# Mutating a minibinder against a Jiella response regulator

The target was a response regulator transcription factor from Jiella, possibly just one domain of it.

Target sequence: MGNFAEIPSVFCICRDTAERDCYVEYGRALVWQVWTSLDCDEATDELEIRTFDVLVIAGMVQNTLGATLLERIRNKPGPNQITPAILVVDHKNISEAAALGRRDHINIEHIEFGQMLMSSFRIIITGIIAGKIKESGSADRPAL

Starting binder: MSERERRARELVRLWLEAIEAWEGGDKPLTIRFPGFVFISRGRRLRVRAAEEREPFEVEDLSDPERVAEALLRAMEAAE

Folding the sequences together gives this model.
Amino acid sequence: MGNFAEIPSVFCICRDTAERDCYVEYGRALVWQVWTSLDCDEATDELEIRTFDVLVIAGMVQNTLGATLLERIRNKPGPNQITPAILVVDHKNISEAAALGRRDHINIEHIEFGQMLMSSFRIIITGIIAGKIKESGSADRPAL
Amino acid sequence: MSERERRARELVRLWLEAIEAWEGGDKPLTIRFPGFVFISRGRRLRVRAAEEREPFEVEDLSDPERVAEALLRAMEAAE
């Protein structure tokens, strides 16, 4: 059983070291593969090389809106072009995240306001991954 | 104004700002705030508590006072 279950892989692009340290601890506690970055260029490079199950992106990263970074990832072919994403925003960037959330190709699972607690991190990401498994493994679109 | 009341009004203000930027549509907009999930579709708002509480729905997004009052009642009930 365990050999057939994949360990979730999550890339967290963080606004500051406090947020990064939280996600590192969440990964350690959950025994998940949690990758982190504080740097837009570093994150972009990694996202061109490795596919993740879920992206968690801060509303602002190095003076770049997280929504803008996500848009760049979606606008060209790559291993994370369709990877589900959560934007973690505050009052300064919630409007830009909402504006992008309207666009189908951006594929934002939802907008998280404030700090993402470990219980939310676990439940939400597990649900996203479970939804991906159903979509890919159990059936085509059901008959109308 | 109590701290809970201030927080409820701030959450409603942030949500309204997001809804205006989203410009509506058939696709739902989901925003997870601490303790509550706001799901907006067209001119309707559904709010779910993080706990097993009954969701409540507010029609007509132009009435922020009703949303704030409902949210405040939900926060007080969670105590």

Nothing was measured here: all structures and binding outcomes were computed predictions.

## Variant 1

The first mutation was L to M at position 14, in the binder's first helix, where leucine rested against target H91 and F113. The bottom line was poorer predicted binding, so the starting binder remained the parent sequence. The variant could not be placed reliably on the target. Flexible methionine may have fitted those rings less snugly than leucine.

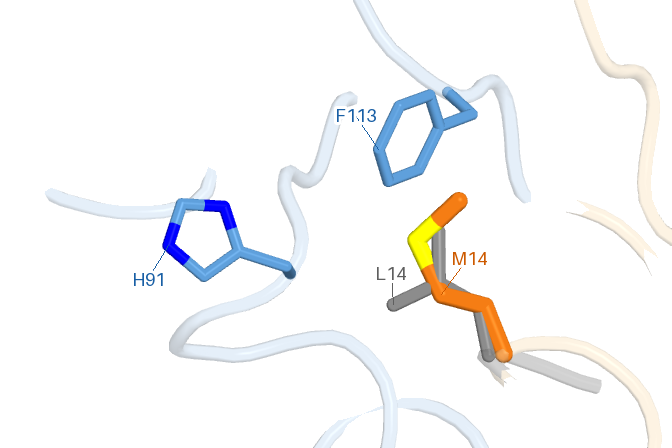
L to M at position 14 beside target H91 and F113, with the old side chain gray, the new one orange and target residues blue. Throughout, dashed lines are the polar contacts of just the one model drawn; the text follows the consensus of the predictions, so the two can differ.

## Variant 2

T to H at position 30 changed the binder's first strand, where threonine touched target H110 and made a backbone-to-backbone hydrogen bond with I111. Predicted affinity was reduced, and the binding geometry became uncertain. Beta-branched threonine favors strands, so histidine may have supported that pairing less well.

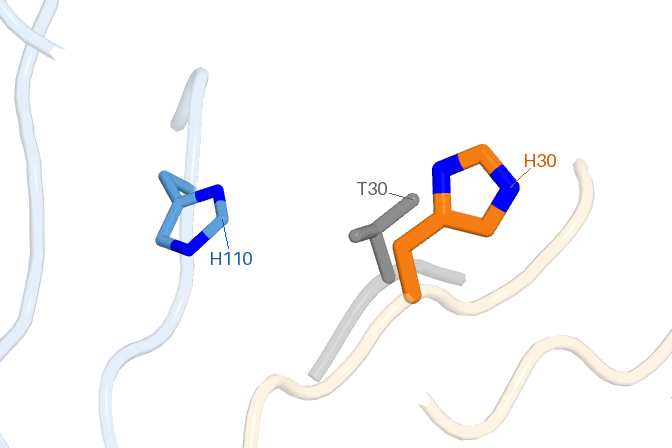
T to H at position 30, with target H110.

## Variant 3

On the same strand, F to L at position 33 replaced a ring lying against target I94 and F113. Binding-wise, the variant was predicted to be impaired. No dependable complex emerged, but the smaller leucine plausibly covered less of this hydrophobic patch.

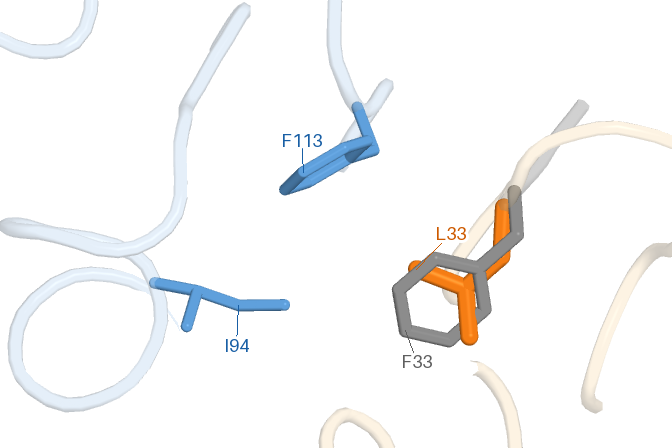
F to L at position 33, with target I94 and F113.

## Variant 4

R to F at position 32 altered a well-connected strand residue. Arginine lay along target H110, E112 and I124, formed a salt bridge with E112, hydrogen-bonded to S120 and paired its backbone with I111 and F113. Swapped into the parent sequence, phenylalanine impaired modelled binding. Its placement was unclear, though a rigid, uncharged ring probably could not replace arginine's reach and polar bonds.

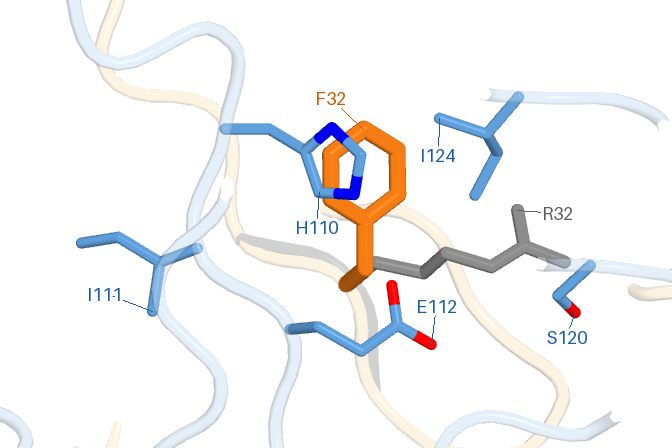
R to F at position 32, overlaid on the parent's pose, with target H110, I111, E112, S120 and I124.

## Variant 5

K to L at position 27 replaced a binder loop lysine that formed a salt bridge with target D104. The prediction came down to poorer binding, with no trustworthy docking arrangement. Leucine offers neither charge nor side-chain hydrogen bonding, which suggested a preference for a polar group here.

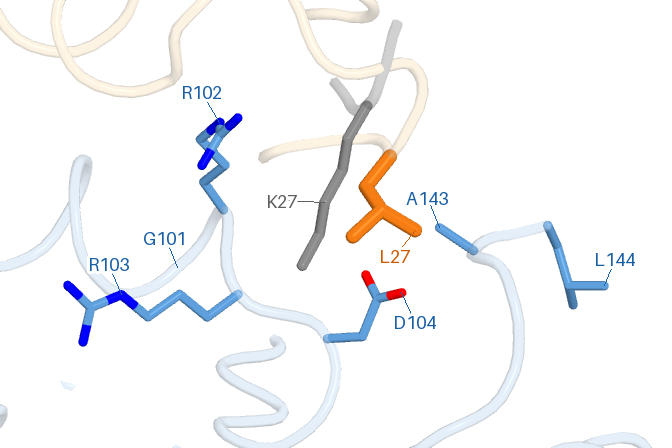
K to L at position 27, with target residues including R102, R103 and D104.

## Variant 6

E to S at position 17 shortened a first-helix residue that only grazed target S95. Computed affinity dropped, and the binder's position was left in doubt. So faint a contact explained little, although serine's low helix propensity may have mattered.

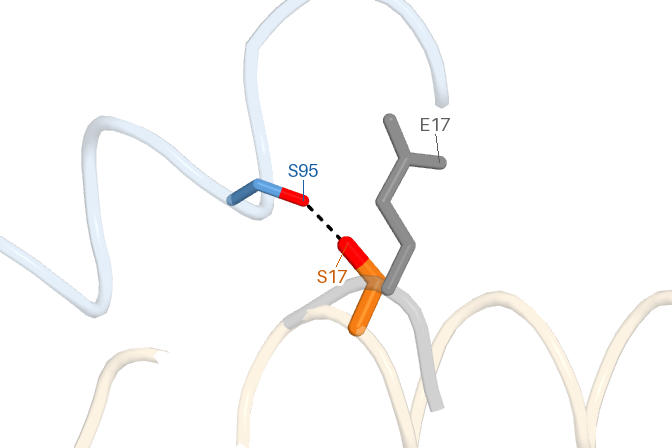
E to S at position 17, with target S95.

## Variant 7

This variant combined L to I at position 14, A to I at position 18, W to Y at position 22 and P to L at position 34. On the target, the leucine had touched H91 and F113, the alanine I94, the tryptophan A98 and R102, and the proline, faintly, F113.

Binding was predicted to be severely impaired, and no reliable pose was found. Crowding at binder position 18 was one possibility, but no mutation could be singled out.

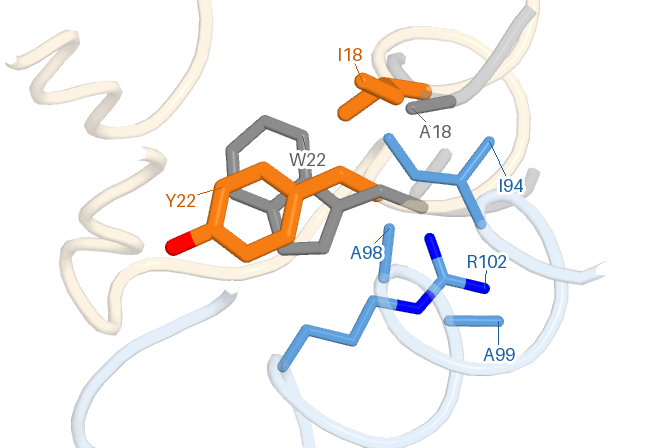
W to Y at position 22 and A to I at position 18, with target I94, A98, A99 and R102.

## Variant 8

V to I at position 47 enlarged a residue in the binder's third strand that had no lasting target contact. In the parent sequence, it greatly boosted predicted binding and was carried forward.

Isoleucine made no lasting contact either, and the salt bridge from binder K27 to target D104 disappeared, so the contacts did not explain the gain. The extra carbon might have improved packing within the binder.

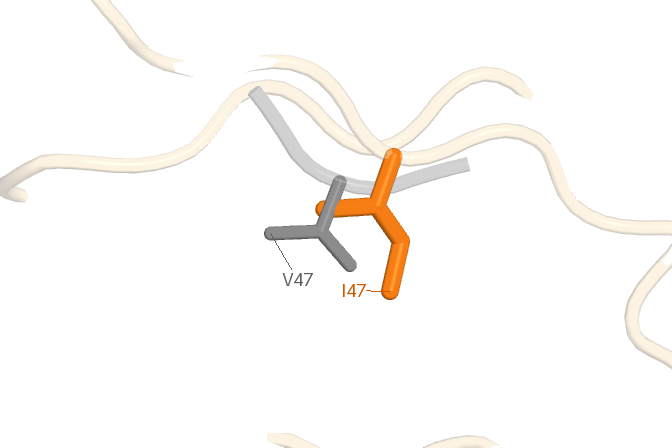
V to I at position 47, with no target residue near enough to draw.

## Variant 9

L to F at position 29 put a ring on the first strand, where leucine had brushed target A98 and I111. The upshot was far poorer predicted binding, and the mutation was dropped. The complex was too uncertain to interpret, though the ring may have lacked room in this particular parent.

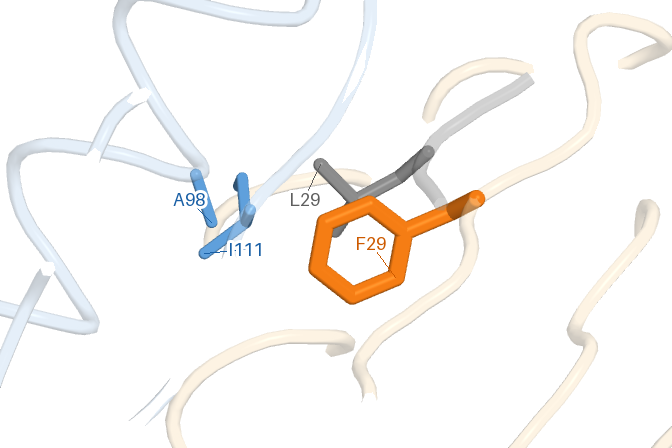
L to F at position 29, with target A98 and I111.

## Variant 10

D to E at position 26 lengthened a loop residue with no consistent target partner. Predicted affinity improved, and this became the parent sequence.

Oddly, E26 sat near target D104, a normally unfavorable pairing of like charges. Elsewhere, binder A21 gained contact with target A98, binder W22 reached target I108, and binder K27 hydrogen-bonded to target N107, while binder F33 left target I94. A resettled loop may have outweighed the repulsion.

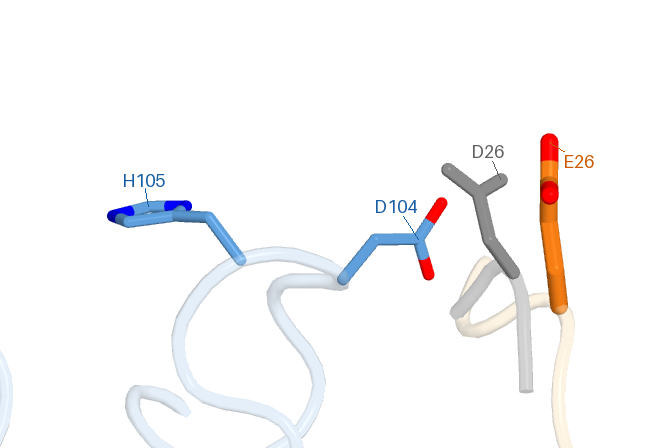
D to E at position 26, with target D104 and H105.

## Variant 11

E to K at position 51 reversed the charge of a loop residue leaning on target I123. In binding terms, the modelled variant was heavily impaired. Lysine found no steady partner, and the binder's recently gained contacts with target A98, I108 and N107 vanished. Glutamate may have helped seat the binder as a whole.

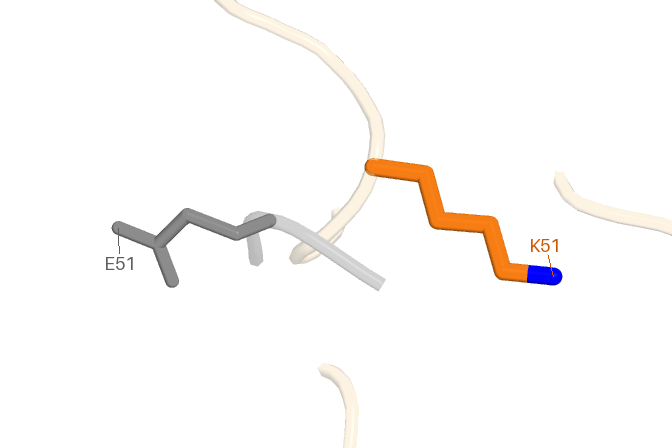
E to K at position 51, with the old binder overlaid on the new pose and no target residue near enough to draw.

## Variant 12

The mutations were L to I at position 14, E to S at position 17, W to Y at position 22 and E to D at position 51. Binder L14 had contacted target H91, I94 and F113, and E17 had skimmed target I94 and S95. Binder W22 had covered target A98, G101, R102 and I108, while E51 met target I123.

Introduced into the parent sequence, the set sharply weakened predicted binding. I14 lost target H91, Y22 lost target I108 and D51 lost target I123, while S17 stayed marginal. Binder A21 and L29 also lost packing. Reduced reach at several sites probably added up, in unknown shares.

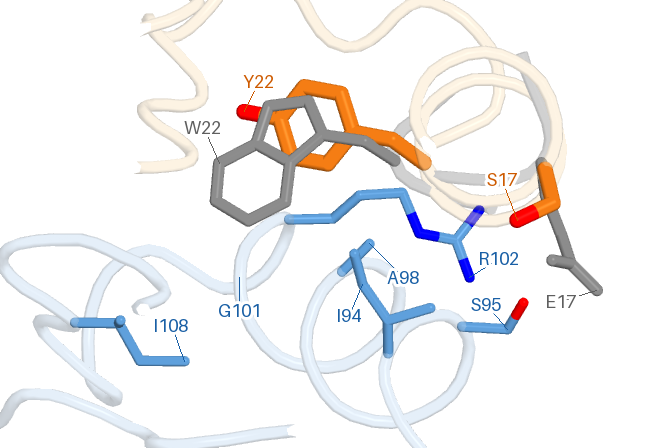
W to Y at position 22 and E to S at position 17, with target I94, S95, A98, G101, R102 and I108.

## Variant 13

This variant carried E to K at position 17, A to G at position 21, L to F at position 29 and S to R at position 62. Binder E17 had lightly touched target I94 and S95, A21 had sat against target S95, A98 and A99, and L29 against target I111. S62, in a binder loop, had no regular partner.

The net result was improved predicted binding, and all four mutations entered the parent sequence. The pose shifted. K17 lay against target I94 and S95 and made backbone-involving hydrogen bonds with target H91 and S95, while F29 spanned target A98, R102 and I111. G21 and R62 made no steady contacts. Binder A18 gained a backbone hydrogen bond to target R102, F33 regained target I94, and W22 kept only target R102.

F29 alone had hurt in variant 9, so its value apparently depended on context. Perhaps glycine allowed a shift that accommodated the ring, but no single mutation could be credited.

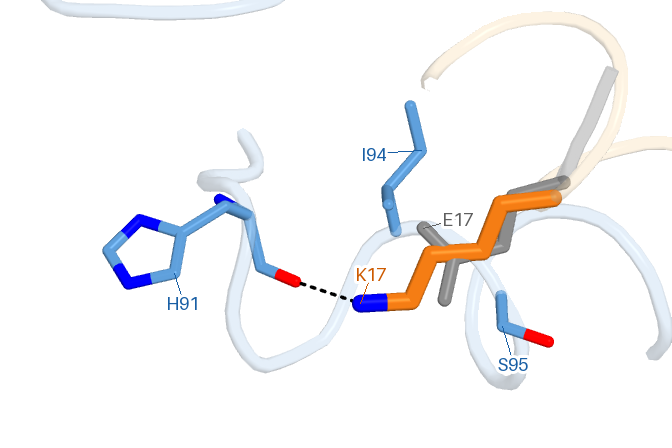
E to K at position 17, with target H91, I94 and S95.

## Variant 14

Next came L to R at position 14, K to E at position 17, F to L at position 29 and R to E at position 66. Binder L14 and K17 had together covered target H91, I94, S95 and F113, and F29 had covered target A98, R102 and I111. R66, in the binder's second helix, had no stable contact.

Expected affinity fell steeply, with no credible placement on the target. Putting a charge into a hydrophobic patch while undoing two well-connected residues was a likely cause, though the effects were inseparable.

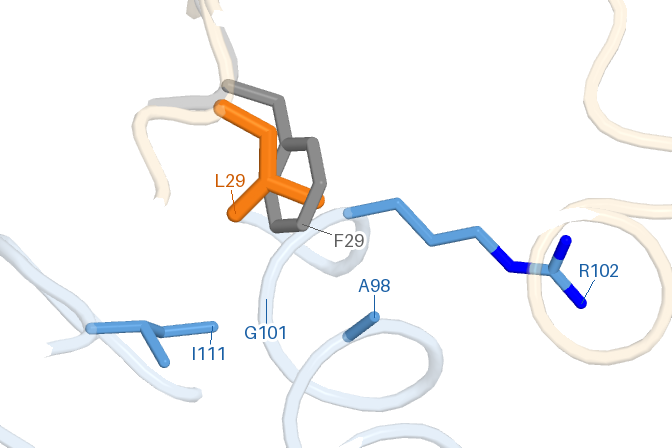
F to L at position 29, with target A98, G101, R102 and I111.

## Variant 15

Here L to R at position 14 accompanied W to Y at position 22, F to L at position 29 and F to M at position 33. Binder L14 and F33 had shared target I94 and F113, while binder W22 and F29 both met target R102.

For binding, the prediction was a large impairment. R14 kept only target F113, and M33 scarcely reached the patch. L29 touched target A98 and G101 but lost R102 and I111, while Y22 retained target R102. The binder's hydrogen bonds to target H91 and N107 also went. Thinner hydrophobic packing overall probably contributed.

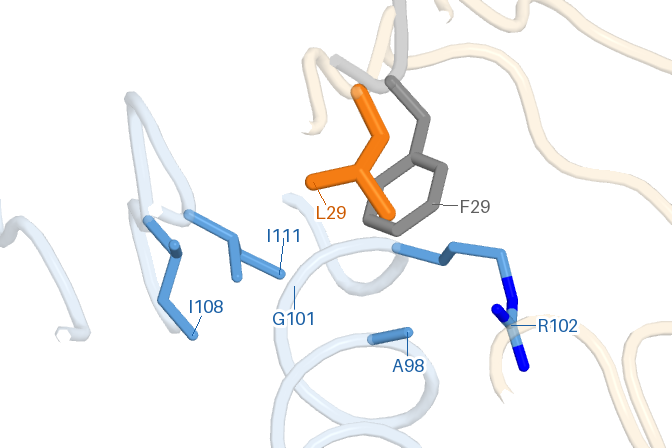
F to L at position 29, with target A98, G101, R102, I108 and I111.

## Variant 16

W to A at position 22 removed the loop's indole ring from beside target R102. Placed in the parent sequence, alanine strongly impaired computed binding. It still touched that arginine, and binder F29 gained target G101. However, binder A18 lost its hydrogen bond to target R102, and packing on target S95 and H110 lapsed. Tryptophan's bulk seemed to brace the wider interface.

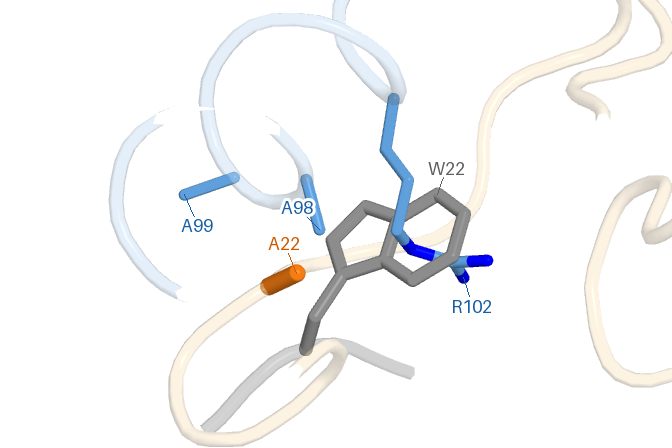
W to A at position 22, with the old binder overlaid on the new pose beside target A98, A99 and R102.

## Variant 17

R to K at position 32 changed the strand residue lying across target H110, E112 and I124. The verdict was poorer predicted binding. Lysine preserved the backbone pairing and salt bridge and added a hydrogen bond to target S120, but lost target I124. Charge alone appeared insufficient without arginine's longer, broader side chain.

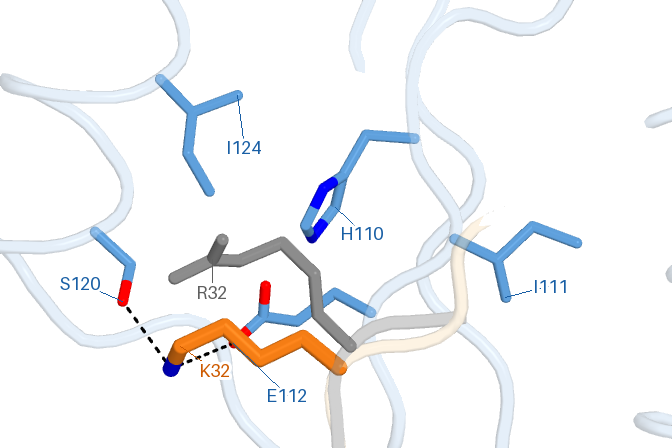
R to K at position 32, with target H110, I111, E112, S120 and I124.

## Variant 18

This set was A to F at position 18, K to R at position 27, R to G at position 46 and R to L at position 48. Binder A18 had contacted target I94 and R102, and K27 had bonded to target N107. On the binder's third strand, R46 had no steady partner and R48 just reached target A143.

Modelled affinity was greatly reduced, and the pose was unresolved. Phenylalanine may have crowded the interface, or glycine loosened the strand, but neither was tested alone.

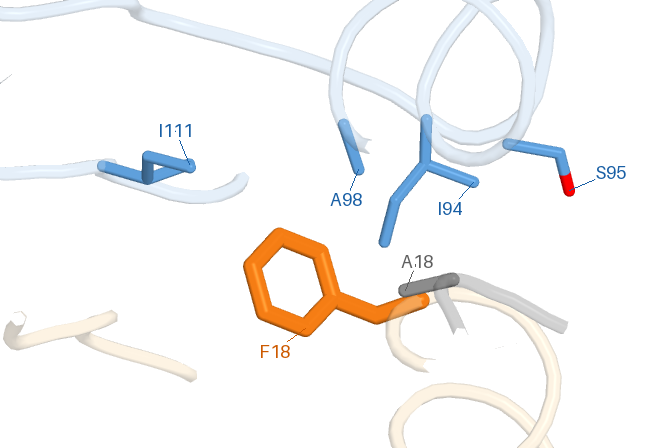
A to F at position 18, with target I94, S95, A98 and I111.

## Variant 19

F to A at position 33 trimmed the ring contacting target I94 and F113 to a methyl group. The bottom line was much poorer predicted binding. Alanine merely grazed target F113, and binder L14 lost target H91. Together with variant 3, this suggested the site needed a large, preferably aromatic side chain.

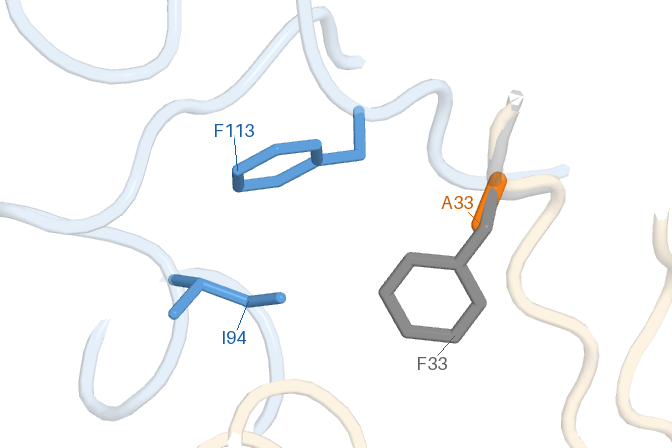
F to A at position 33, with target I94 and F113.

## The best design and what the predictions favored

Variant 13 was the best overall, with a confidently modelled interface and far better predicted binding than the start. Its new residues were K17, G21, E26, F29, I47 and R62.

Final binder: MSERERRARELVRLWLKAIEGWEGGEKPFTIRFPGFVFISRGRRLRIRAAEEREPFEVEDLRDPERVAEALLRAMEAAE

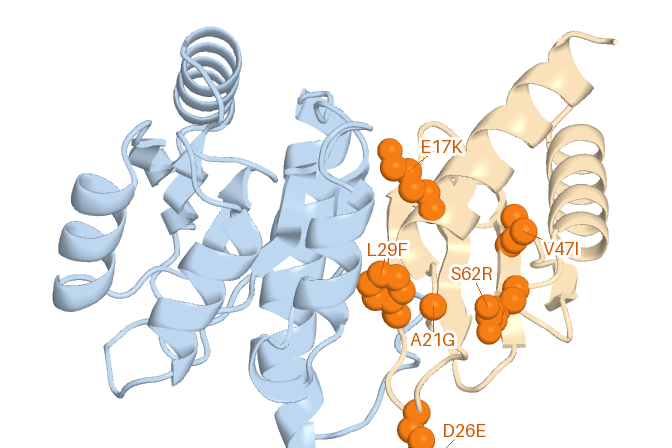
The whole final complex, with the target pale blue, the binder pale orange and side chains differing from the start as orange spheres.

The predictions favored a binder strand paired with the backbone of target I111 and F113. Along it, the binder did best with threonine at position 30 and arginine at position 32, which supplied both charge for target E112 and reach to target I124. Binder I31 also touched target I111 but was never varied.

Hydrophobic cover came from binder L14 and aromatic F33 over target I94 and F113, with small A18 alongside. Bulky W22 was favored against target R102, and lysine at position 27 near target N107. Binder K17 and F29 fitted well, but were supported only as a package with G21 and R62. Binder I47, E26 and E51 were also preferred, for less clear reasons.

The predictions argued against shrinking the aromatics at binder positions 22 and 33, replacing L14 or R32 even conservatively, and reversing the charge at position 51. Bulk at position 18 also looked worth avoiding, although it was only tried alongside other mutations.